# Side-chain replacements in a nanobody designed against a stefin-C-like protein

The target is a stefin-C-like protein from Cebidichthys violaceus: MTSQLTSTDLVTMAGAEGWSDTMDANQEIQTICDQEKPQVQTMTGANYVDFKAVKYRNKSVRGGQNLIIKVFVGEDDYIHLSLYEPFDGKVQIRGVKQKRTKEDELTPFPN

The starting nanobody, numbered sequentially along its chain, is: DVQLQASGGGSVQAGGSLRLSCVASQNVFGLGWSGWYRQVPGSQRERVALIYGDYIYYAGSVEGRFTISRDNAKNSIYLQMNNLKPEDSAVYYCRAQGRRNYWGQGTQVTVSS

Backbone model:
């Protein structure tokens, strides 16, 4: 069943390599973004006036989940955040891609 | 489309037991973390017990009292709740993580002293 889903679409029932489809962000995702905003700003050197999560994908992993989040940062500008959220412990930022567009796909960070 | 149906809630006295069941219309409980959340009015939903393959997570407040299990043949997960306390009173929701996040409706658990 799962292997045949890729012949017609880009995602299976579990999604490509265990990643979900792109979904609308919710308050839980926004809360994570607000908590991590200071560290993201340190990493990018920016001072974001807007920091609104709009879309995300998740993948179940041992001890928690991996997240990729599209964040609106103002004036048609977006960033992508790659995070690890453990069930117990602090969220870890795995990477940030700047200068994204509204239309850019939420692609898993390869490295 | 995937539907999850939670059942087994009810009213019990403190120290009692309940068993919650969640059946899915498709085989989605093996795709990622699946399990049980709970919510009291005015609070955010909290994780209770989650299962993913051989891995299990319990919230500290329920560890040792609650047991999660999965039956793939019945497209179901279960939560055995023993030694219930008034603090366990909440609406319990089942969830499956896969291509999307699938949620059940909820089943009320009320524990009286």
């Amino acid at each position: 069943m799962t292997s045949q889903l890729t012949s017609t679409d880009l995602v299976t029932m579990a999604g490509a390599e265990g990643w979900s489809d792109t979904m609308d962000a919710n308050q839980e995702i926004q809360t994570i973004c607000d908590q991590e905003k200071p560290q993201v700003q340190t990493m990018t050197g920016a001072n974001y006036v807007d920091f609104k999560a709009v879309k995300y994908r998740n993948k179940s992993v041992r001890g928690g989940q991996n997240l990729i989040i599209k964040v609106f940062v103002g004036e048609d500008d977006y960033i992508h955040l790659s995070l690890y959220e453990p069930f117990d412990g602090k969220v870890q930022i795995r990477g940030v891609k700047q200068k994204r567009t509204k239309e850019d796909e939420l692609t898993p960070f390869p490295n | 489309d995937v539907q999850l149906q939670a059942s087994g809630g009810g009213s019990v006295q403190a120290g009692g037991s309940l068993r919650l069941s969640c059946v899915a219309s498709q085989n989605v409980f093996g795709l990622g973390w699946s399990g049980w959340y709970r919510q009291v009015p005015g609070s955010q939903r909290e994780r209770v017990a989650l299962i993913y393959g051989d891995y299990i997570y319990y919230a500290g407040s329920v560890e040792g009292r609650f047991t999660i299990s999965r039956d793939n043949a019945k497209n179901s997960i279960y939560l055995q709740m023993n030694n219930l306390k008034p603090e366990d009173s909440a609406v319990y929701y089942c969830r499956a993580q896969g291509r999307r996040n699938y949620w059940g409706q909820g089943t009320q658990v009320t524990v009286s002293s």

All structures and binding effects described here are predicted by computer, not measured in a laboratory.

1. We begin with Y to R at position 52, Q to S at 97 and G to W at 98. In the starting design, our first reference, Y52 of CDR2 rests on target S60. In CDR3, Q97 hydrogen-bonds to target S60 and Q65, while G98 skims target M13, A14 and S20. Predicted affinity is far lower. The mutant has no reliable docked position, so we cannot single out a cause.

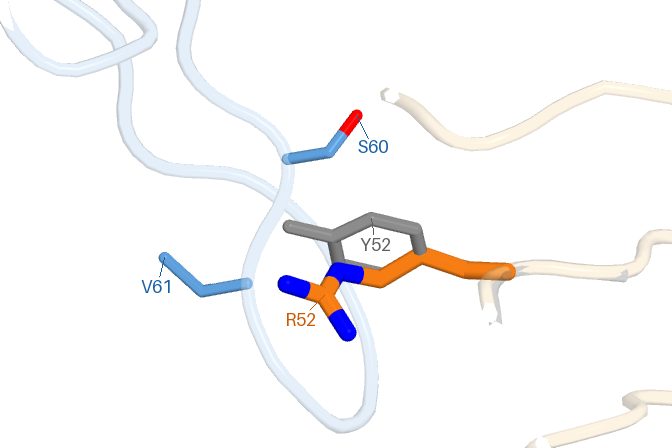
Y to R at position 52, overlaid on the reference pose near target S60 and V61, with the old side chain gray, the new one orange and target residues blue. Throughout, dashed lines are the polar contacts of just the one model drawn; the description keeps to bonds found in a majority of the models.

2. Next come G to M at position 32, R to Y at 95 and R to W at 99. G32 and R95 only graze target S60 and N58, respectively. R99 lies along target T12, M13 and G15, makes backbone hydrogen bonds with M13 and D21, and forms a salt bridge with D21. This mutant underperforms badly in silico. Its placement is uncertain, though three larger or stiffer side chains may be hard to accommodate.

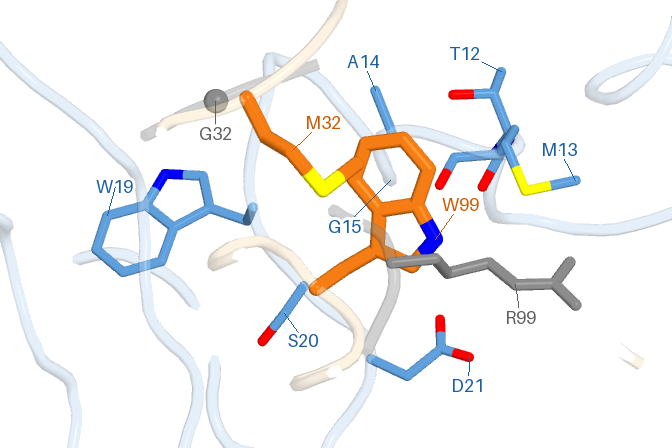
R to W at position 99 and G to M at 32, overlaid on the reference pose near target M13 and D21.

3. Now take Y to E at position 55, where the CDR2 tyrosine leans against target R62. Predicted affinity is higher, and this mutant becomes the reference. E55 keeps that contact, adds a salt bridge with R62 and hydrogen-bonds to the backbone of target G63. A carboxylate probably suits this positively charged loop better than a neutral ring does.

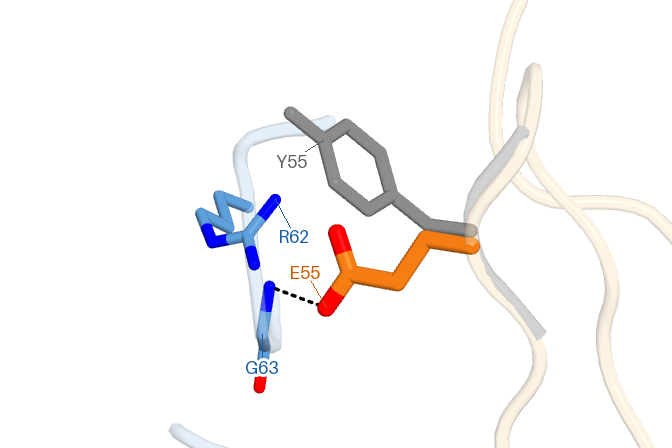
Y to E at position 55, beside target R62 and G63.

4. This mutant combines E to K at position 55, R to W at 99 and Y to L at 102. E55 and R99 pair with target R62 and D21, respectively, and Y102 brushes target M13. The result is a much lower predicted affinity. The nanobody shifts, and K55 and L102 make no lasting contact. W99 keeps a backbone hydrogen bond to D21 but cannot form the salt bridge. Losing both charge pairs, with a lysine now near R62, is a plausible explanation.

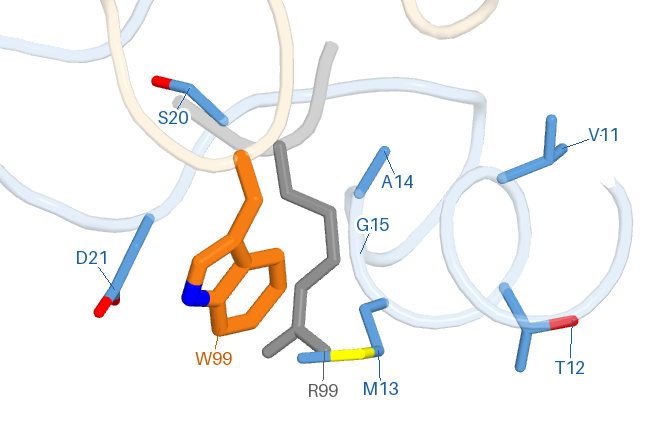
R to W at position 99, with target M13, A14 and D21.

5. Here we have L to E at position 31, E to Y at 55 and R to K at 99. L31 in CDR1 sits against target M13 and A14, while E55 and R99 hold their salt bridges. Predicted affinity is about the same, and we keep the reference. E31 loses contact and Y55 merely rests on R62, but K99 still pairs with D21. The pose moves, and new bonds, including a salt bridge from binder R95 to target E28, may offset the losses.

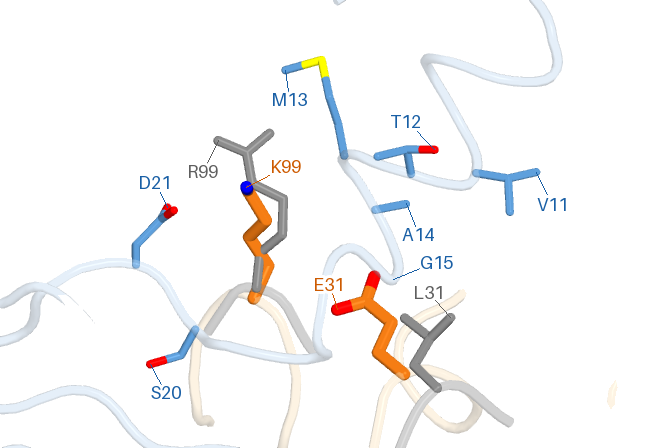
R to K at position 99 and L to E at 31, near target M13, A14 and D21.

6. Consider W to Q at position 33, E to Y at 55 and Y to Q at 57. W33 in CDR1 touches target S60, G63 and F87 and hydrogen-bonds with S60, V61 and G64. E55 pairs with target R62, and Y57 in CDR2 lies against target F87 and D88. In silico, the mutant underperforms by a wide margin. No dependable pose emerges, perhaps because two of the rings around F87 disappear together.

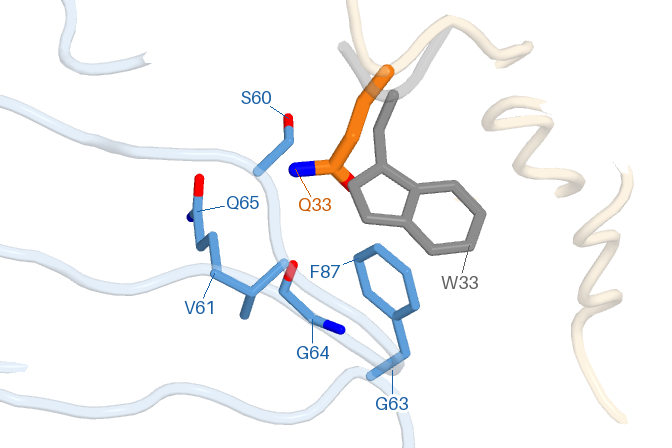
W to Q at position 33, overlaid on the reference pose among target S60, V61, G64 and F87.

7. The replacements here are V to I at position 28, W to Q at 33 and Y to I at 57. V28 just reaches target M13, and both aromatic residues contact target F87. Predicted affinity is far lower. I28 has no stable contact, while I57 touches target G63 and F87. Q33 preserves the tryptophan's hydrogen bonds but loses its contacts with G63 and F87. This suggests that the ring's bulk matters, although the three replacements cannot be separated.

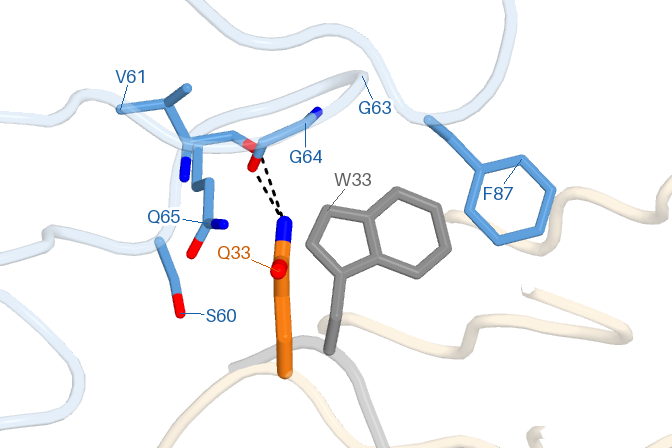
W to Q at position 33, with target S60, V61, G64 and F87.

8. What about R to K at position 99 alone? The arginine runs along target T12, M13 and G15 and pairs with D21. The mutant performs about as well in silico, and the reference stays. K99 lacks the salt bridge but retains the packing and the backbone hydrogen bonds to M13 and D21. Those shared contacts may matter more than the charge pair.

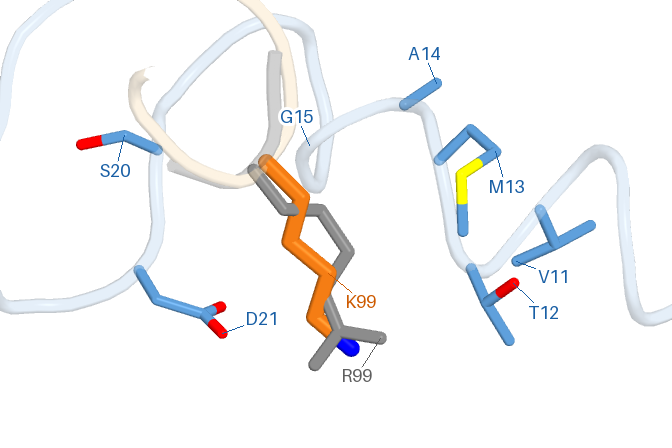
R to K at position 99, alongside target T12, M13, G15 and D21.

9. We now combine L to S at position 31, L to I at 50 and R to K at 99. L31 covers target M13 and A14, L50 in CDR2 meets target F87, and R99 spans target M13 and D21. This one underperforms in silico. I50 still touches F87, but S31 and K99 both lose M13. Since the lysine alone is tolerated, the cost probably involves position 31, position 50 or the combination.

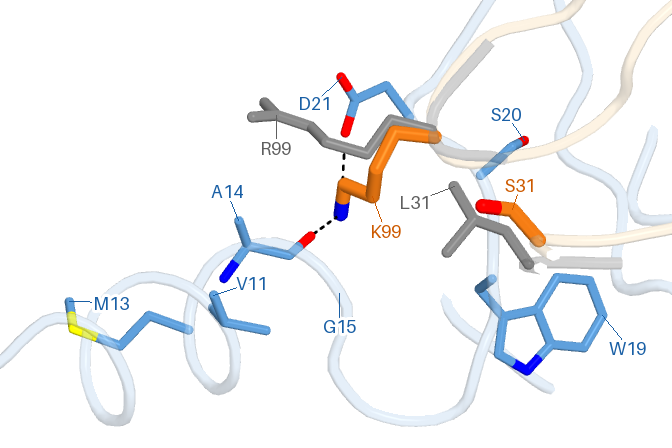
R to K at position 99 and L to S at 31, near target M13, G15 and D21.

10. The next replacement is Y to E at position 57, whose ring lies against target F87 and D88. Predicted affinity ends up much lower. E57 still reaches F87, but it brings a negative charge close to D88, and repulsion is the likely problem. The same replacement that helps beside an arginine hurts beside an aspartate.

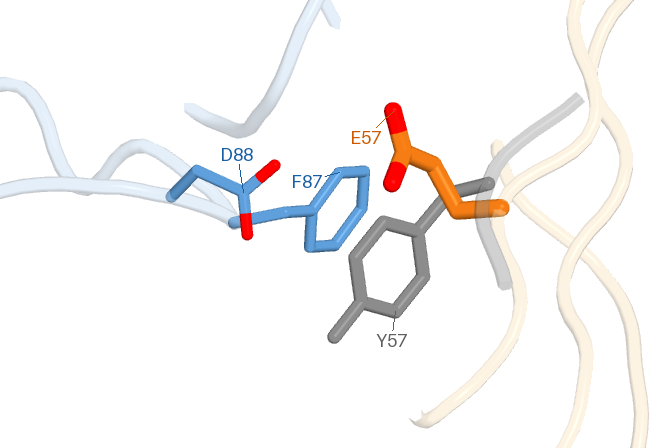
Y to E at position 57, beside target F87 and D88.

11. Now we try Y to T at position 52, where the tyrosine rests on target S60. The mutant underperforms the reference in silico. T52 makes no persistent contact, and binder E55 loses its hydrogen bond to target G63. Threonine offers a hydroxyl too, but it appears too short to reach the strand.

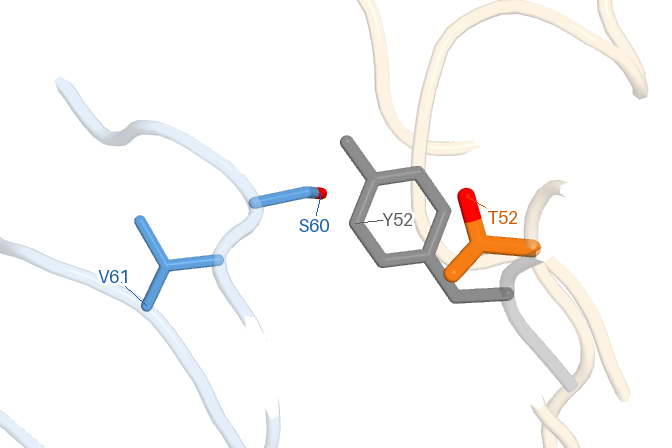
Y to T at position 52, near target S60 and V61.

12. This mutant carries L to I at position 31, Y to K at 57 and Q to L at 97. L31 contacts target M13 and A14, Y57 contacts target F87 and D88, and Q97 hydrogen-bonds to target N58 and S60. It outperforms the reference in silico and takes its place. I31 keeps the leucine's contacts, K57 forms a salt bridge with D88, and L97 only skims the target. Elsewhere, binder R95 pairs with target E28, W33 settles against target G64, and N101 hydrogen-bonds to target N58. A favorable charge at 57 fits the glutamate result, but no mutant isolates its contribution.

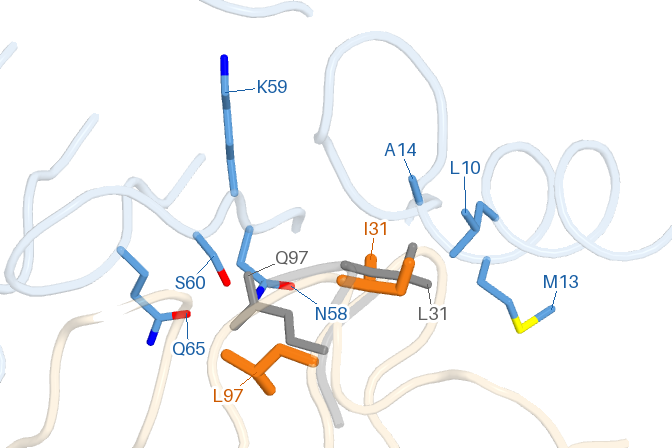
Q to L at position 97 and L to I at 31, with target M13, A14, N58, S60 and Q65.

13. Next is L to I at position 50 on its own, where the leucine touches target F87. Predicted affinity is far lower. I50 still meets F87, yet binder R47 loses its salt bridge to target E85, Q44 its hydrogen bond to target T31, and W33 its contact with target G64. Branching closer to the backbone may disturb a closely fitted neighborhood.

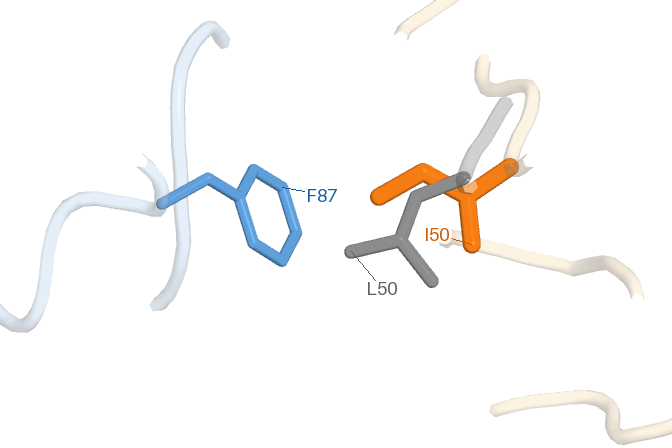
L to I at position 50, against target F87.

14. Here the replacements are E to Y at position 55, R to K at 99 and R to Y at 100. E55 contacts target R62 and hydrogen-bonds to G63, while both CDR3 arginines pair with target D21. We get a much lower predicted affinity. Y55 loses the G63 bond, K99 keeps a salt bridge, and Y100 trades its charge pair for contact with D21 and M23. Binder W33 also loses target G63 and G64. The replacements at 55 and 99 are tolerated in mutant 5, so position 100 is a suspect, though the background differs.

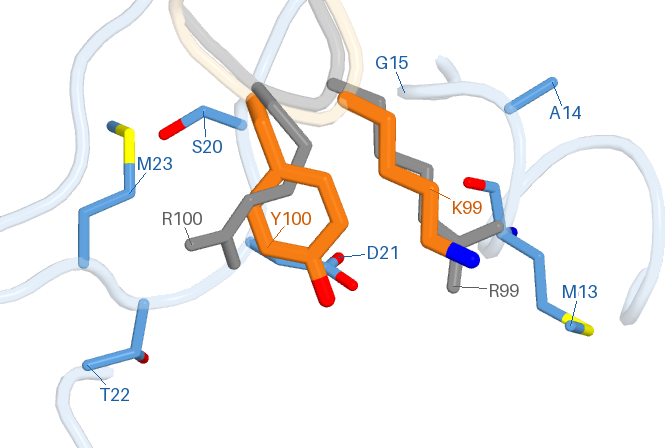
R to K at position 99 and R to Y at 100, near target M13, D21 and M23.

15. Take Y to D at position 52. In this reference, the tyrosine lies against target S60 and V61 and hydrogen-bonds to the S60 backbone. The mutant underperforms in silico. D52 hardly reaches either residue, and binder N101 loses its bond to target N58. As with threonine, a short side chain seems unable to stand in for the ring.

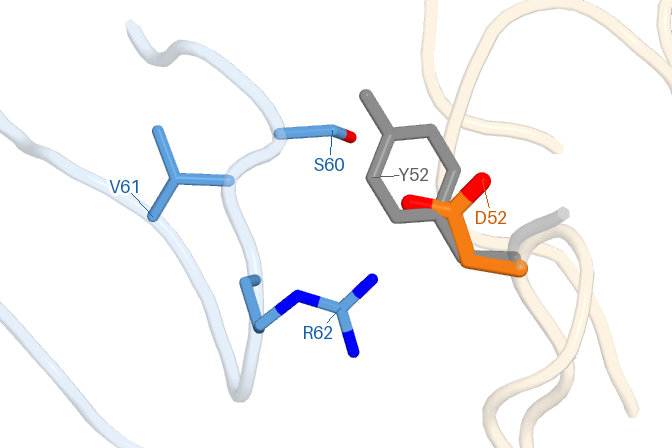
Y to D at position 52, near target S60, V61 and R62.

16. We turn to Y to R at position 52, R to E at 100 and N to M at 101. Y52 rests on target S60 and V61, and R100 pairs with target D21. N101 touches target M23 and hydrogen-bonds to Y56 and N58. Predicted affinity is far lower, and the complex cannot be modelled with confidence. A glutamate facing D21 could be repelled, but any of the three replacements may contribute.

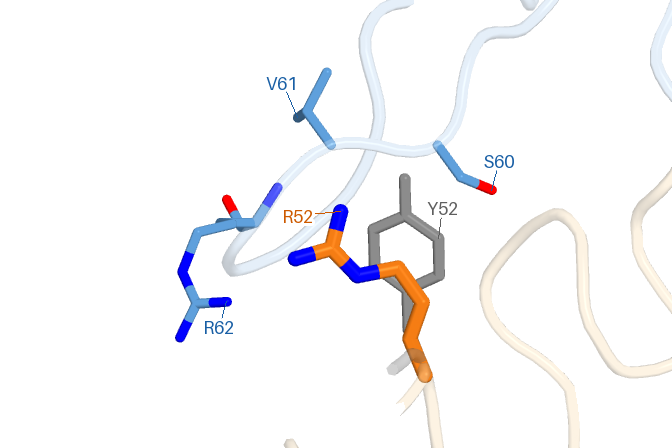
Y to R at position 52, overlaid on the reference pose near target S60, V61 and R62.

The best design overall is mutant 12, which carries I31, E55, K57 and L97. Its interface is confidently modelled, and its predicted affinity is far higher than that of the starting nanobody.

Its sequence is: DVQLQASGGGSVQAGGSLRLSCVASQNVFGIGWSGWYRQVPGSQRERVALIYGDEIKYAGSVEGRFTISRDNAKNSIYLQMNNLKPEDSAVYYCRALGRRNYWGQGTQVTVSS

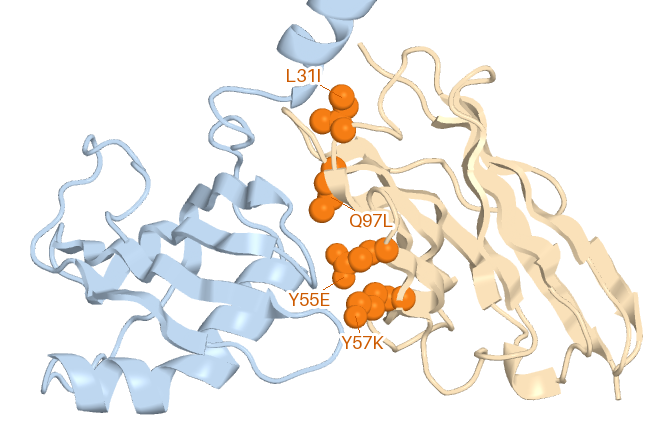
The whole final complex, with the target pale blue, the binder pale orange and the side chains that differ from the start shown as orange spheres.

So what does this target want? The predictions favor a snug hydrophobic fit around target F87, supplied by W33 and L50, with framework R47 alongside pairing with target E85. They favor tyrosine at binder position 52 to reach target S60 and V61. Leucine or isoleucine at 31 covers target M13 and A14, although that contact seems less critical.

They also favor matched charges. Target R62 suits acidic neighbors: in the final model, binder D54 makes the salt bridge while E55 bonds to target G63. Target D88 is met by K57, target E28 by R95, and target D21 by R99 and R100. Lysine also serves at 99, where it preserves the backbone bonds. Binder N101 hydrogen-bonds to target Y56 and N58, whereas position 97 can do without a polar side chain.

The clearest things to avoid, according to the predictions, are glutamate at binder position 57, isoleucine at 50 and short side chains at 52. Glutamine at 33, arginine at 52, tryptophan at 99 and loss of the positive charge at 100 also look unfavorable, though each appears only alongside other replacements.